# A nanobody against a KEOPS Pcc1-like subunit

The starting design is a nanobody that sits mainly against the helices of its target, a Pcc1-like subunit of the KEOPS complex from the TACK group.

Target: MIEIEIRLRGDKEFLNLITLSLKPDYKDILFERTDDTLLVKFSADEITKARAMFNTITRLVQSITDIYTLAKEENLFR

Starting nanobody: QVQLQESGGGLVQAGGSLRLSCAASGRLDSNWDVAWFRQTPGKEREFVAAILDIDGRPLYADSVKGRLTISRGNAKNTVSLQMNVLKPDDTAVYYCAAKNPADRRRGGYWGQGTQVTVSS

Predicted starting complex, target first:
Amino acid sequence: MIEIEIRLRGDKEFLNLITLSLKPDYKDILFERTDDTLLVKFSADEITKARAMFNTITRLVQSITDIYTLAKEENLFR
Amino acid sequence: QVQLQESGGGLVQAGGSLRLSCAASGRLDSNWDVAWFRQTPGKEREFVAAILDIDGRPLYADSVKGRLTISRGNAKNTVSLQMNVLKPDDTAVYYCAAKNPADRRRGGYWGQGTQVTVSS
């Protein structure tokens, strides 16, 4: 049994976007939330499976960072 | 240089449908992360939906889930937002925005917005 926790720090909007992207597709993932922290927890019985899930989650976090950046931009900077 | 243009907004009765389109008027080197936002007067801009370059996966805000569908067009420079079962609360100016995932130093590109008005 391999257990992985990913700790993400950010503001409310950023952490909500992460949850939106993961929640529908990853039902075996547990989320624990505070005001500025989101813990993303999962387990796997093999290292290959654990790596695949970790890679998928981190690539989605990178893509959500793009969406978050767009959400924070103002039209005045175009 | 890339410019984005929204189209497809208008006035529609509650329960009706609209299809918004976001078109880039320049060349895109690759698929981009594309998102739709909306804003009503006196409120902050709200995330609506996005489609990501990395895997083409759509994302939706909870307030619109099940009613909206985001998709890419046949060409890499278009994205559509199909809006069904519209409610008066969906009334807003809808903006599309795009960000190139390969160039993180450059900010995003934004359209000027298209008005959607849903009457009861």
């Amino acid at each position: 049994m391999i257990e992985i926790e990913i700790r993400l720090r950010g503001d409310k909007e950023f952490l909500n976007l992460i949850t939106l992207s993961l929640k529908p597709d990853y039902k075996d993932i547990l989320f624990e939330r505070t005001d500025d922290t989101l813990l993303v927890k999962f387990s796997a019985d093999e290292i290959t499976k654990a790596r695949a899930m970790f890679n998928t989650i981190t690539r989605l976090v990178q893509s959500i960072t793009d969406i978050y950046t767009l959400a924070k931009e103002e039209n005045l900077f175009r | 240089q890339v410019q984005l243009q929204e189209s497809g907004g208008g006035l529609v009765q509650a329960g009706g449908s609209l299809r918004l389109s976001c078109a880039a008027s320049g060349r895109l080197d690759s698929n981009w992360d594309v998102a739709w936002f909306r804003q009503t007067p006196g409120k902050e801009r709200e995330f609506v939906a996005a489609i990501l370059d990395i895997d083409g996966r759509p994302l939706y805000a909870d307030s619109v889930k099940g009613r909206l569908t985001i998709s890419r067009g046949n060409a890499k420079n278009t994205v559509s937002l199909q809006m069904n079962v519209l409610k008066p609360d969906d009334t807003a100016v809808y903006y599309c925005a795009a960000k190139n995932p390969a160039d993180r130093r450059r900010g995003g590109y934004w359209g000027q917005g298209t008005q959607v008005t849903v009457s009861s």

Numbering runs sequentially along each chain, not by an antibody scheme. The binder's CDR2 rests on target S21, D25, R59 and S63, and its CDR3 on Q62, D66 and L70. CDR1 and the framework cover target L17, I67, L70 and A71. Every structure and binding verdict here comes from computation, not experiment.

## The CDR2 and CDR3 contacts

Round 1. Binder D53, in CDR2, has no steady contact with the target. Does D53E impair binding?

Prediction: No, binding is left intact. The longer side chain reaches target R59 to form a salt bridge, while binder K99 slips off target L70. With no net gain, D53 stays.

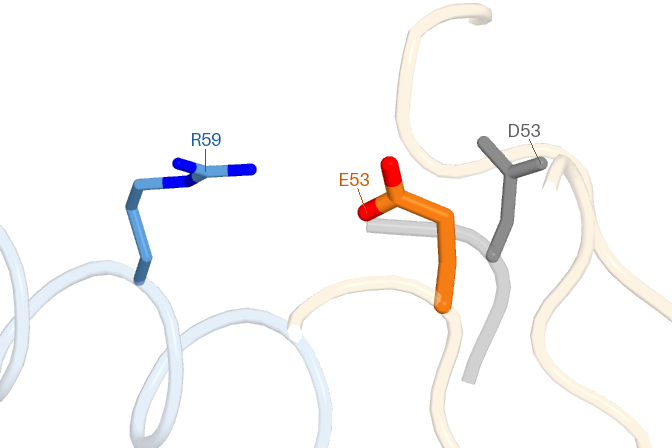
D53E beside target R59, with the old side chain gray, the new one orange and target residues blue. Each close-up shows one of several predicted models, with close polar atoms joined by dashes; some don't hold up in repeat predictions, and the text doesn't count them.

Round 2. Binder K99, in CDR3, lies against target D66 and L70. If we make K99W, do we lose affinity?

Prediction: No, we gain it, and this becomes the current lead. Tryptophan hydrogen-bonds to target D66 and packs against D66, I67, L70 and F77. The pose shifts, and binder R45 gains a hydrogen bond to the backbone of target L70. The indole probably suits this patch by pairing a broad nonpolar face with an NH donor.

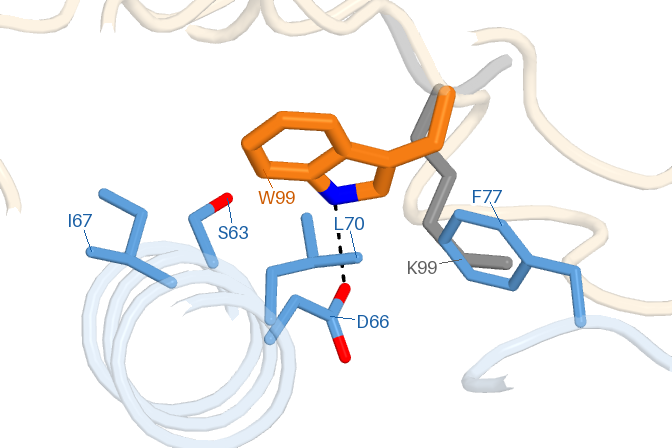
K99W with target S63, D66, I67, L70 and F77, the old binder laid onto the new pose.

Round 3. Binder L59, in CDR2, touches target S21. Where does L59W land relative to the current lead?

Prediction: Below it. The ring meets target L17, I64 and I67 instead of S21. These are suitably nonpolar partners, so the trouble may be its bulk.

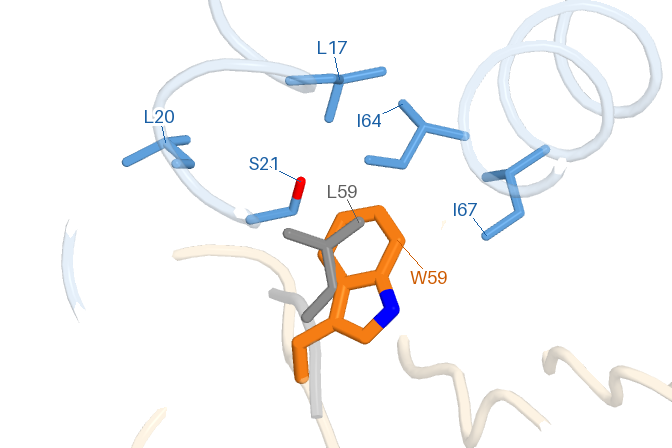
L59W with target L17, L20, S21, I64 and I67.

Round 4. Binder I54, in CDR2, nestles against target T56, R59 and L60. After I54G, how well does the nanobody bind?

Prediction: Probably less well than before. Glycine keeps no steady contact, which suggests that the isoleucine's nonpolar packing matters.

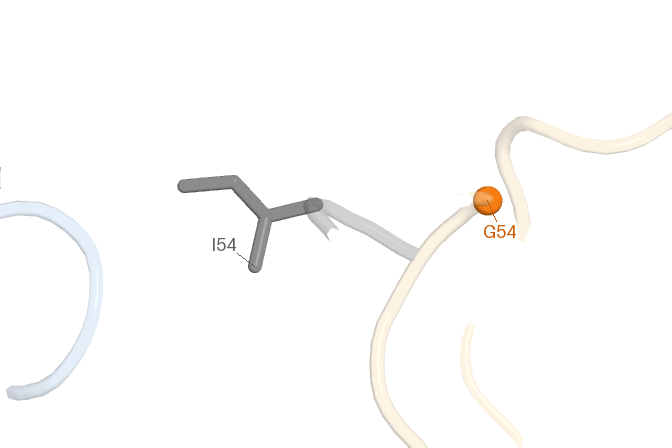
I54G, the old binder laid onto the new pose, with no target residue near enough to draw.

Round 5. Binder W99 hydrogen-bonds to target D66 and covers I67, L70 and F77. In which direction does W99Y push binding?

Prediction: Sharply downward. The variant has no reliable modelled pose, so its contacts cannot be read. An aromatic ring with a donor is apparently not enough, and the indole's size and shape may be what count.

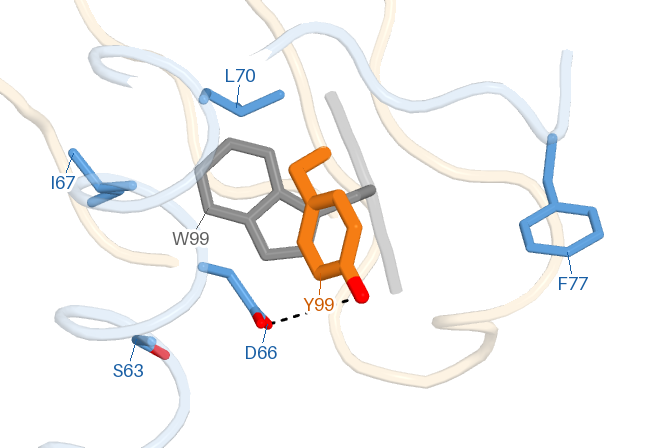
W99Y with target S63, D66, I67, L70 and F77.

Round 6. Binder R104, in CDR3, forms a salt bridge with target D66 and also touches Q62 and F77. Is R104G good or bad for binding?

Prediction: Neither. Glycine gives up those contacts, while binder R45 picks up target A71. The salt bridge seems dispensable in this design, though the lead keeps R104.

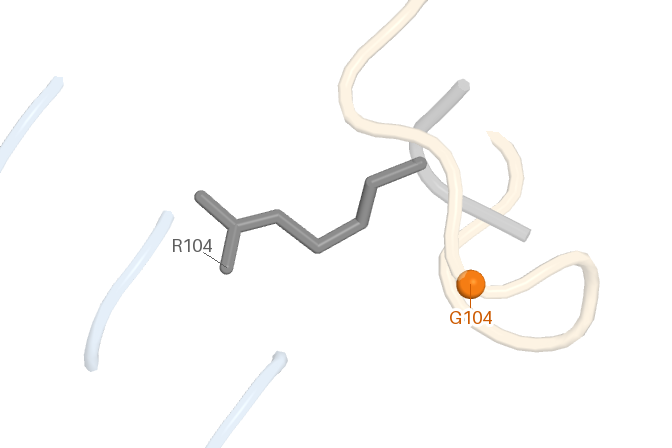
R104G, the old binder laid onto the new pose, with no target residue near enough to draw.

Round 7. Binder L59 still rests on target S21. Does L59I impair binding?

Prediction: No, binding holds about level. Isoleucine keeps target S21 and adds I64, probably fitting where tryptophan does poorly because it matches leucine in size. The lead is unchanged.

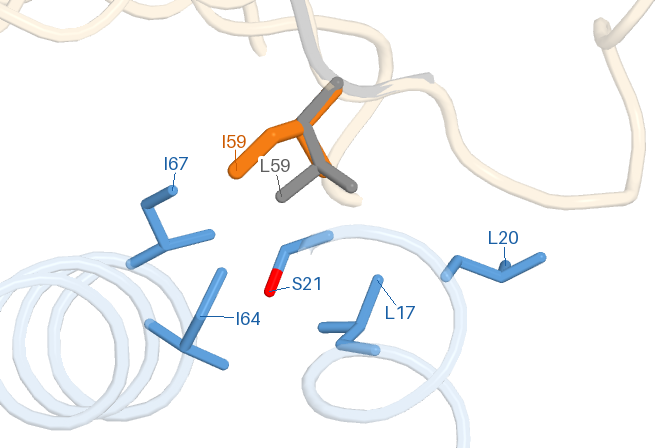
L59I with target L17, L20, S21, I64 and I67.

Round 8. Binder G108, in CDR3, only grazes target F77. If we make G108A, do we lose affinity?

Prediction: No, we gain it, and the current lead now carries K99W and G108A. The new methyl group meets target L70, plausibly filling a small nonpolar gap, and alanine may also steady the loop. Elsewhere, binder R45 reaches target A71 and binder L59 leaves S21. The backbone of binder D62 hydrogen-bonds to target E13, bringing two acids close.

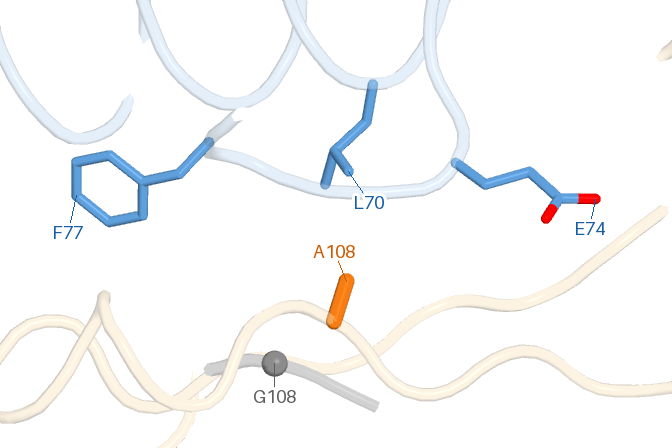
G108A with target L70, E74 and F77.

## Around target R59 and Q62

Round 9. In the current lead, binder D53 again has no steady partner. Where does D53E land this time?

Prediction: On par. The salt bridge to target R59 reappears, again without a clear benefit, perhaps because surrendering water offsets the attraction between the charges. D53 stays.

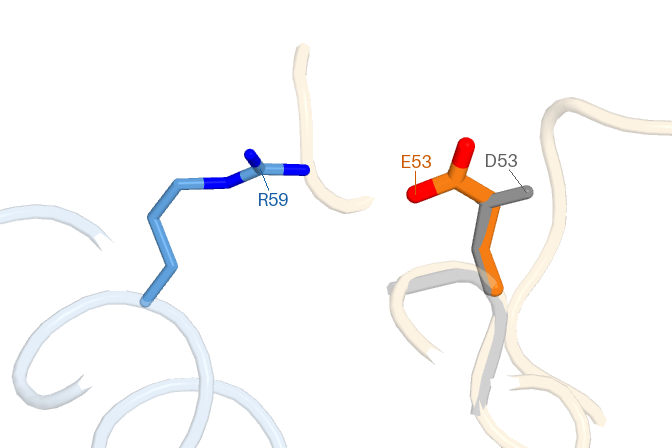
D53E with target R59.

Round 10. Binder I54 now leans on target T56 and R59. After I54S, how well does the nanobody bind?

Prediction: Probably less well than before. Serine makes no lasting contact, and a new touch between binder A50 and target I67 does not compensate. Like glycine, it seems too small to cover this stretch of helix.

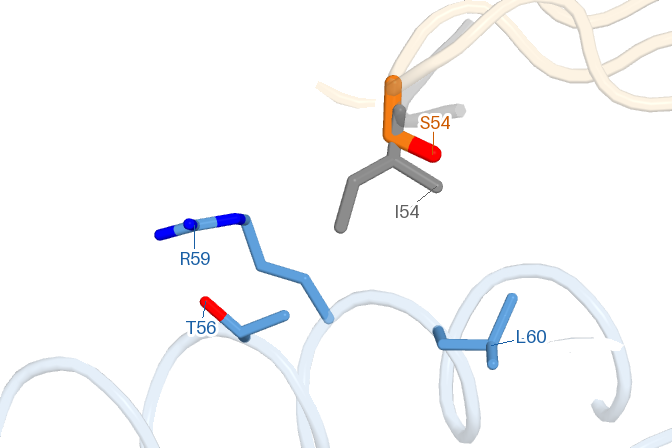
I54S with target T56, R59 and L60.

Round 11. Binder R104 spans target Q62, D66, L76 and F77, still ion-paired with D66. In which direction does R104I push binding?

Prediction: Downward. Isoleucine just brushes target Q62. Binder W99 loses target L76 and binder D62 leaves E13, although binder D53 and L59 gain target R59 and S21, respectively. Since glycine is tolerated in the earlier lead, the missing salt bridge may not be the whole explanation: a branched side chain could also disturb the loop.

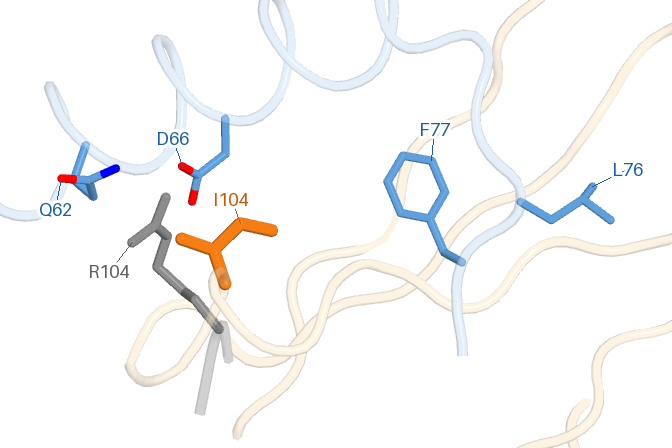
R104I with target Q62, D66, L76 and F77.

## The helix face from target S63 to L70

Round 12. Binder L52, in CDR2, sits on target S63. Is L52W good or bad for binding?

Prediction: Very bad. Tryptophan touches target L60 and I67 as well as S63, but binder I54 loses target T56 and binder D62 loses its hydrogen bond to E13. The ring probably crowds the site and displaces its neighbours.

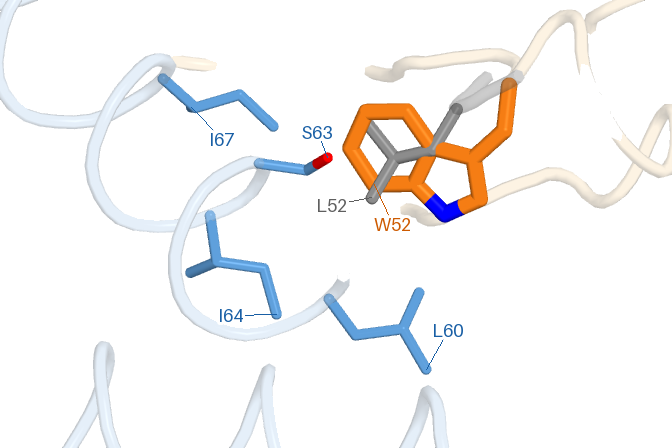
L52W with target L60, S63, I64 and I67.

Round 13. The lead retains binder L52 against target S63. Does L52S impair binding?

Prediction: Yes, severely. Serine has no steady contact, and binder I54 again loses target T56, though binder A50 gains I67. Taken with round 12, this suggests a snug site for a medium-sized nonpolar side chain.

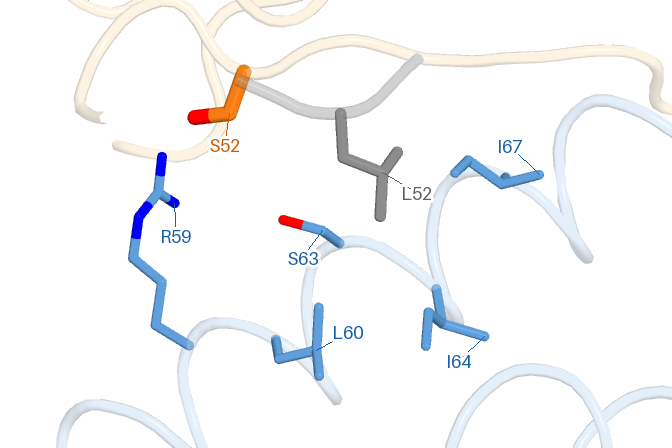
L52S with target R59, L60, S63, I64 and I67.

Round 14. Binder W99 hydrogen-bonds to target D66 and now covers I67, L70 and L76. If we make W99V, do we lose affinity?

Prediction: Yes, it falls steeply. Valine scarcely reaches target D66 and L70, and the pose shifts, with binder F37 leaving target I67 and binder R45 leaving A71. The tryptophan appears to hold the nearby framework contacts in place as well as its own.

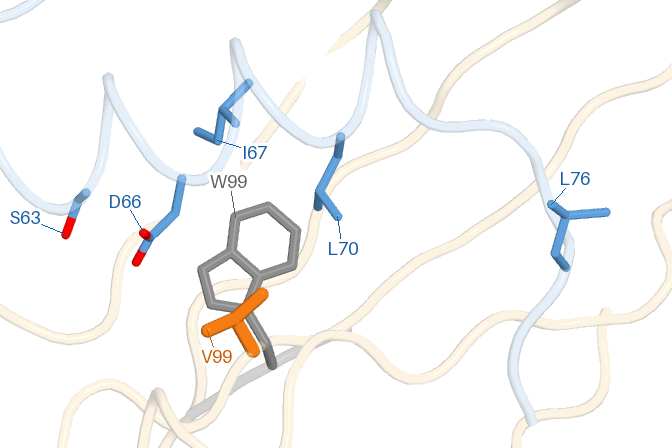
W99V with target S63, D66, I67, L70 and L76.

## CDR1 and the CDR2 flank

Round 15. Binder L59 now contacts target I64. Where does L59I land relative to the current lead?

Prediction: On par, so leucine stays. Isoleucine adds target L17 and S21, and the backbone of binder P101 hydrogen-bonds to target Q62. Binder D62 and R104 lose target E13 and L76, respectively. The two isomers again look interchangeable.

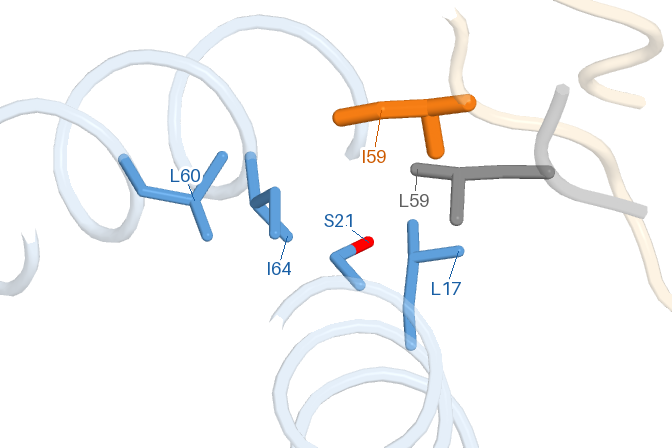
L59I with target L17, S21, L60 and I64.

Round 16. Binder D33, in CDR1, hydrogen-bonds to target S63 but lies near the like charge of target D66. After D33Y, how well does the nanobody bind?

Prediction: Probably less well than before. Tyrosine removes the charge conflict but merely packs on target S63. Binder L52 gains target I67, while binder I54 loses T56 and R59, and binder L59 loses I64. The lost hydrogen bond and a dislodged CDR2 likely outweigh the relief.

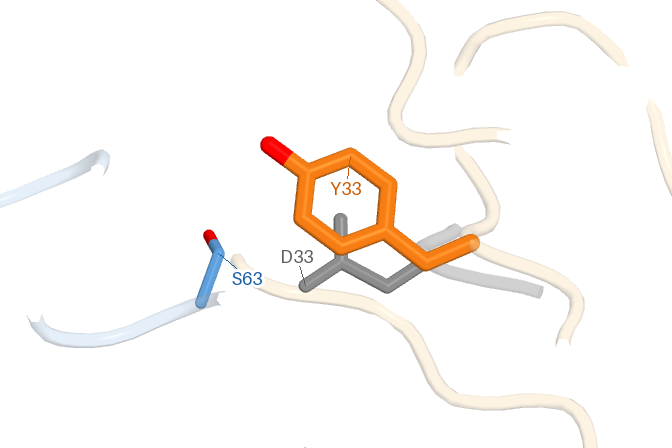
D33Y with target S63.

Round 17. Binder P58, in CDR2, makes no steady target contact. In which direction does P58L push binding?

Prediction: Upward, and the swap is kept. Leucine has no steady contact either, but its neighbours gain some: binder D53 forms a salt bridge with target R59, binder R57 meets L60, and binder L59 meets L17. Binder D33 and D55 also move clear of the like charges on target D66 and D25, though binder D62 loses its hydrogen bond to E13. The effect looks indirect, with the removal of proline perhaps letting CDR2 settle differently.

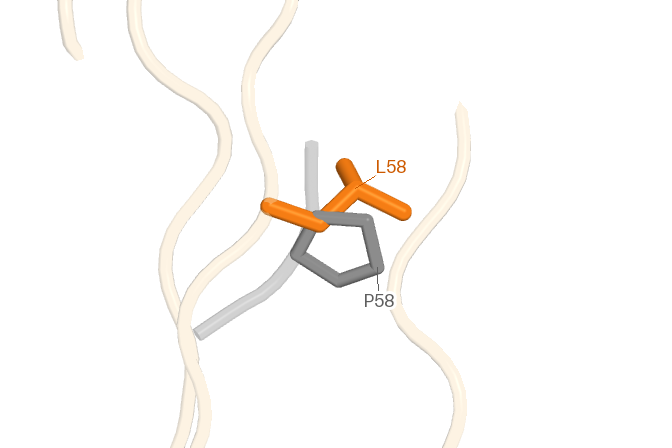
P58L, with no target residue near enough to draw.

## The whole interface

The best design carries P58L, K99W and G108A. It has a confidently modelled interface and is predicted to bind far better than the start.

Final nanobody: QVQLQESGGGLVQAGGSLRLSCAASGRLDSNWDVAWFRQTPGKEREFVAAILDIDGRLLYADSVKGRLTISRGNAKNTVSLQMNVLKPDDTAVYYCAAWNPADRRRGAYWGQGTQVTVSS

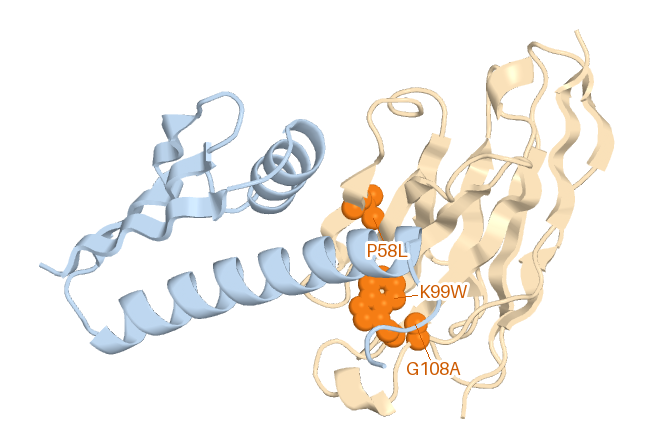
The final complex, with the target pale blue, the binder pale orange and the side chains that differ from the start as orange spheres.

What does this target want? The predictions favor nonpolar coverage of target I67 and L70, anchored by tryptophan at binder 99 with its hydrogen bond to target D66. Alanine at binder 108 extends that coverage, alongside framework F37, F47 and W110.

In CDR2, they favor medium-sized nonpolar side chains: leucine at 52 against target S63, isoleucine at 54 against T56, R59 and L60, and leucine or isoleucine at 59 against L17, S21 and I64. Leucine is preferred to proline at binder 58, and aspartate to tyrosine at binder 33, where it hydrogen-bonds to target S63.

Salt bridges appear less decisive: glutamate at binder 53 adds no predicted benefit, and glycine can replace binder R104 in the lead where it is tested. The binder changes that the predictions disfavor are tyrosine or valine at 99, shrinking 52 or 54, isoleucine at 104, and tryptophan at 52 or 59, even though it touches more of the target.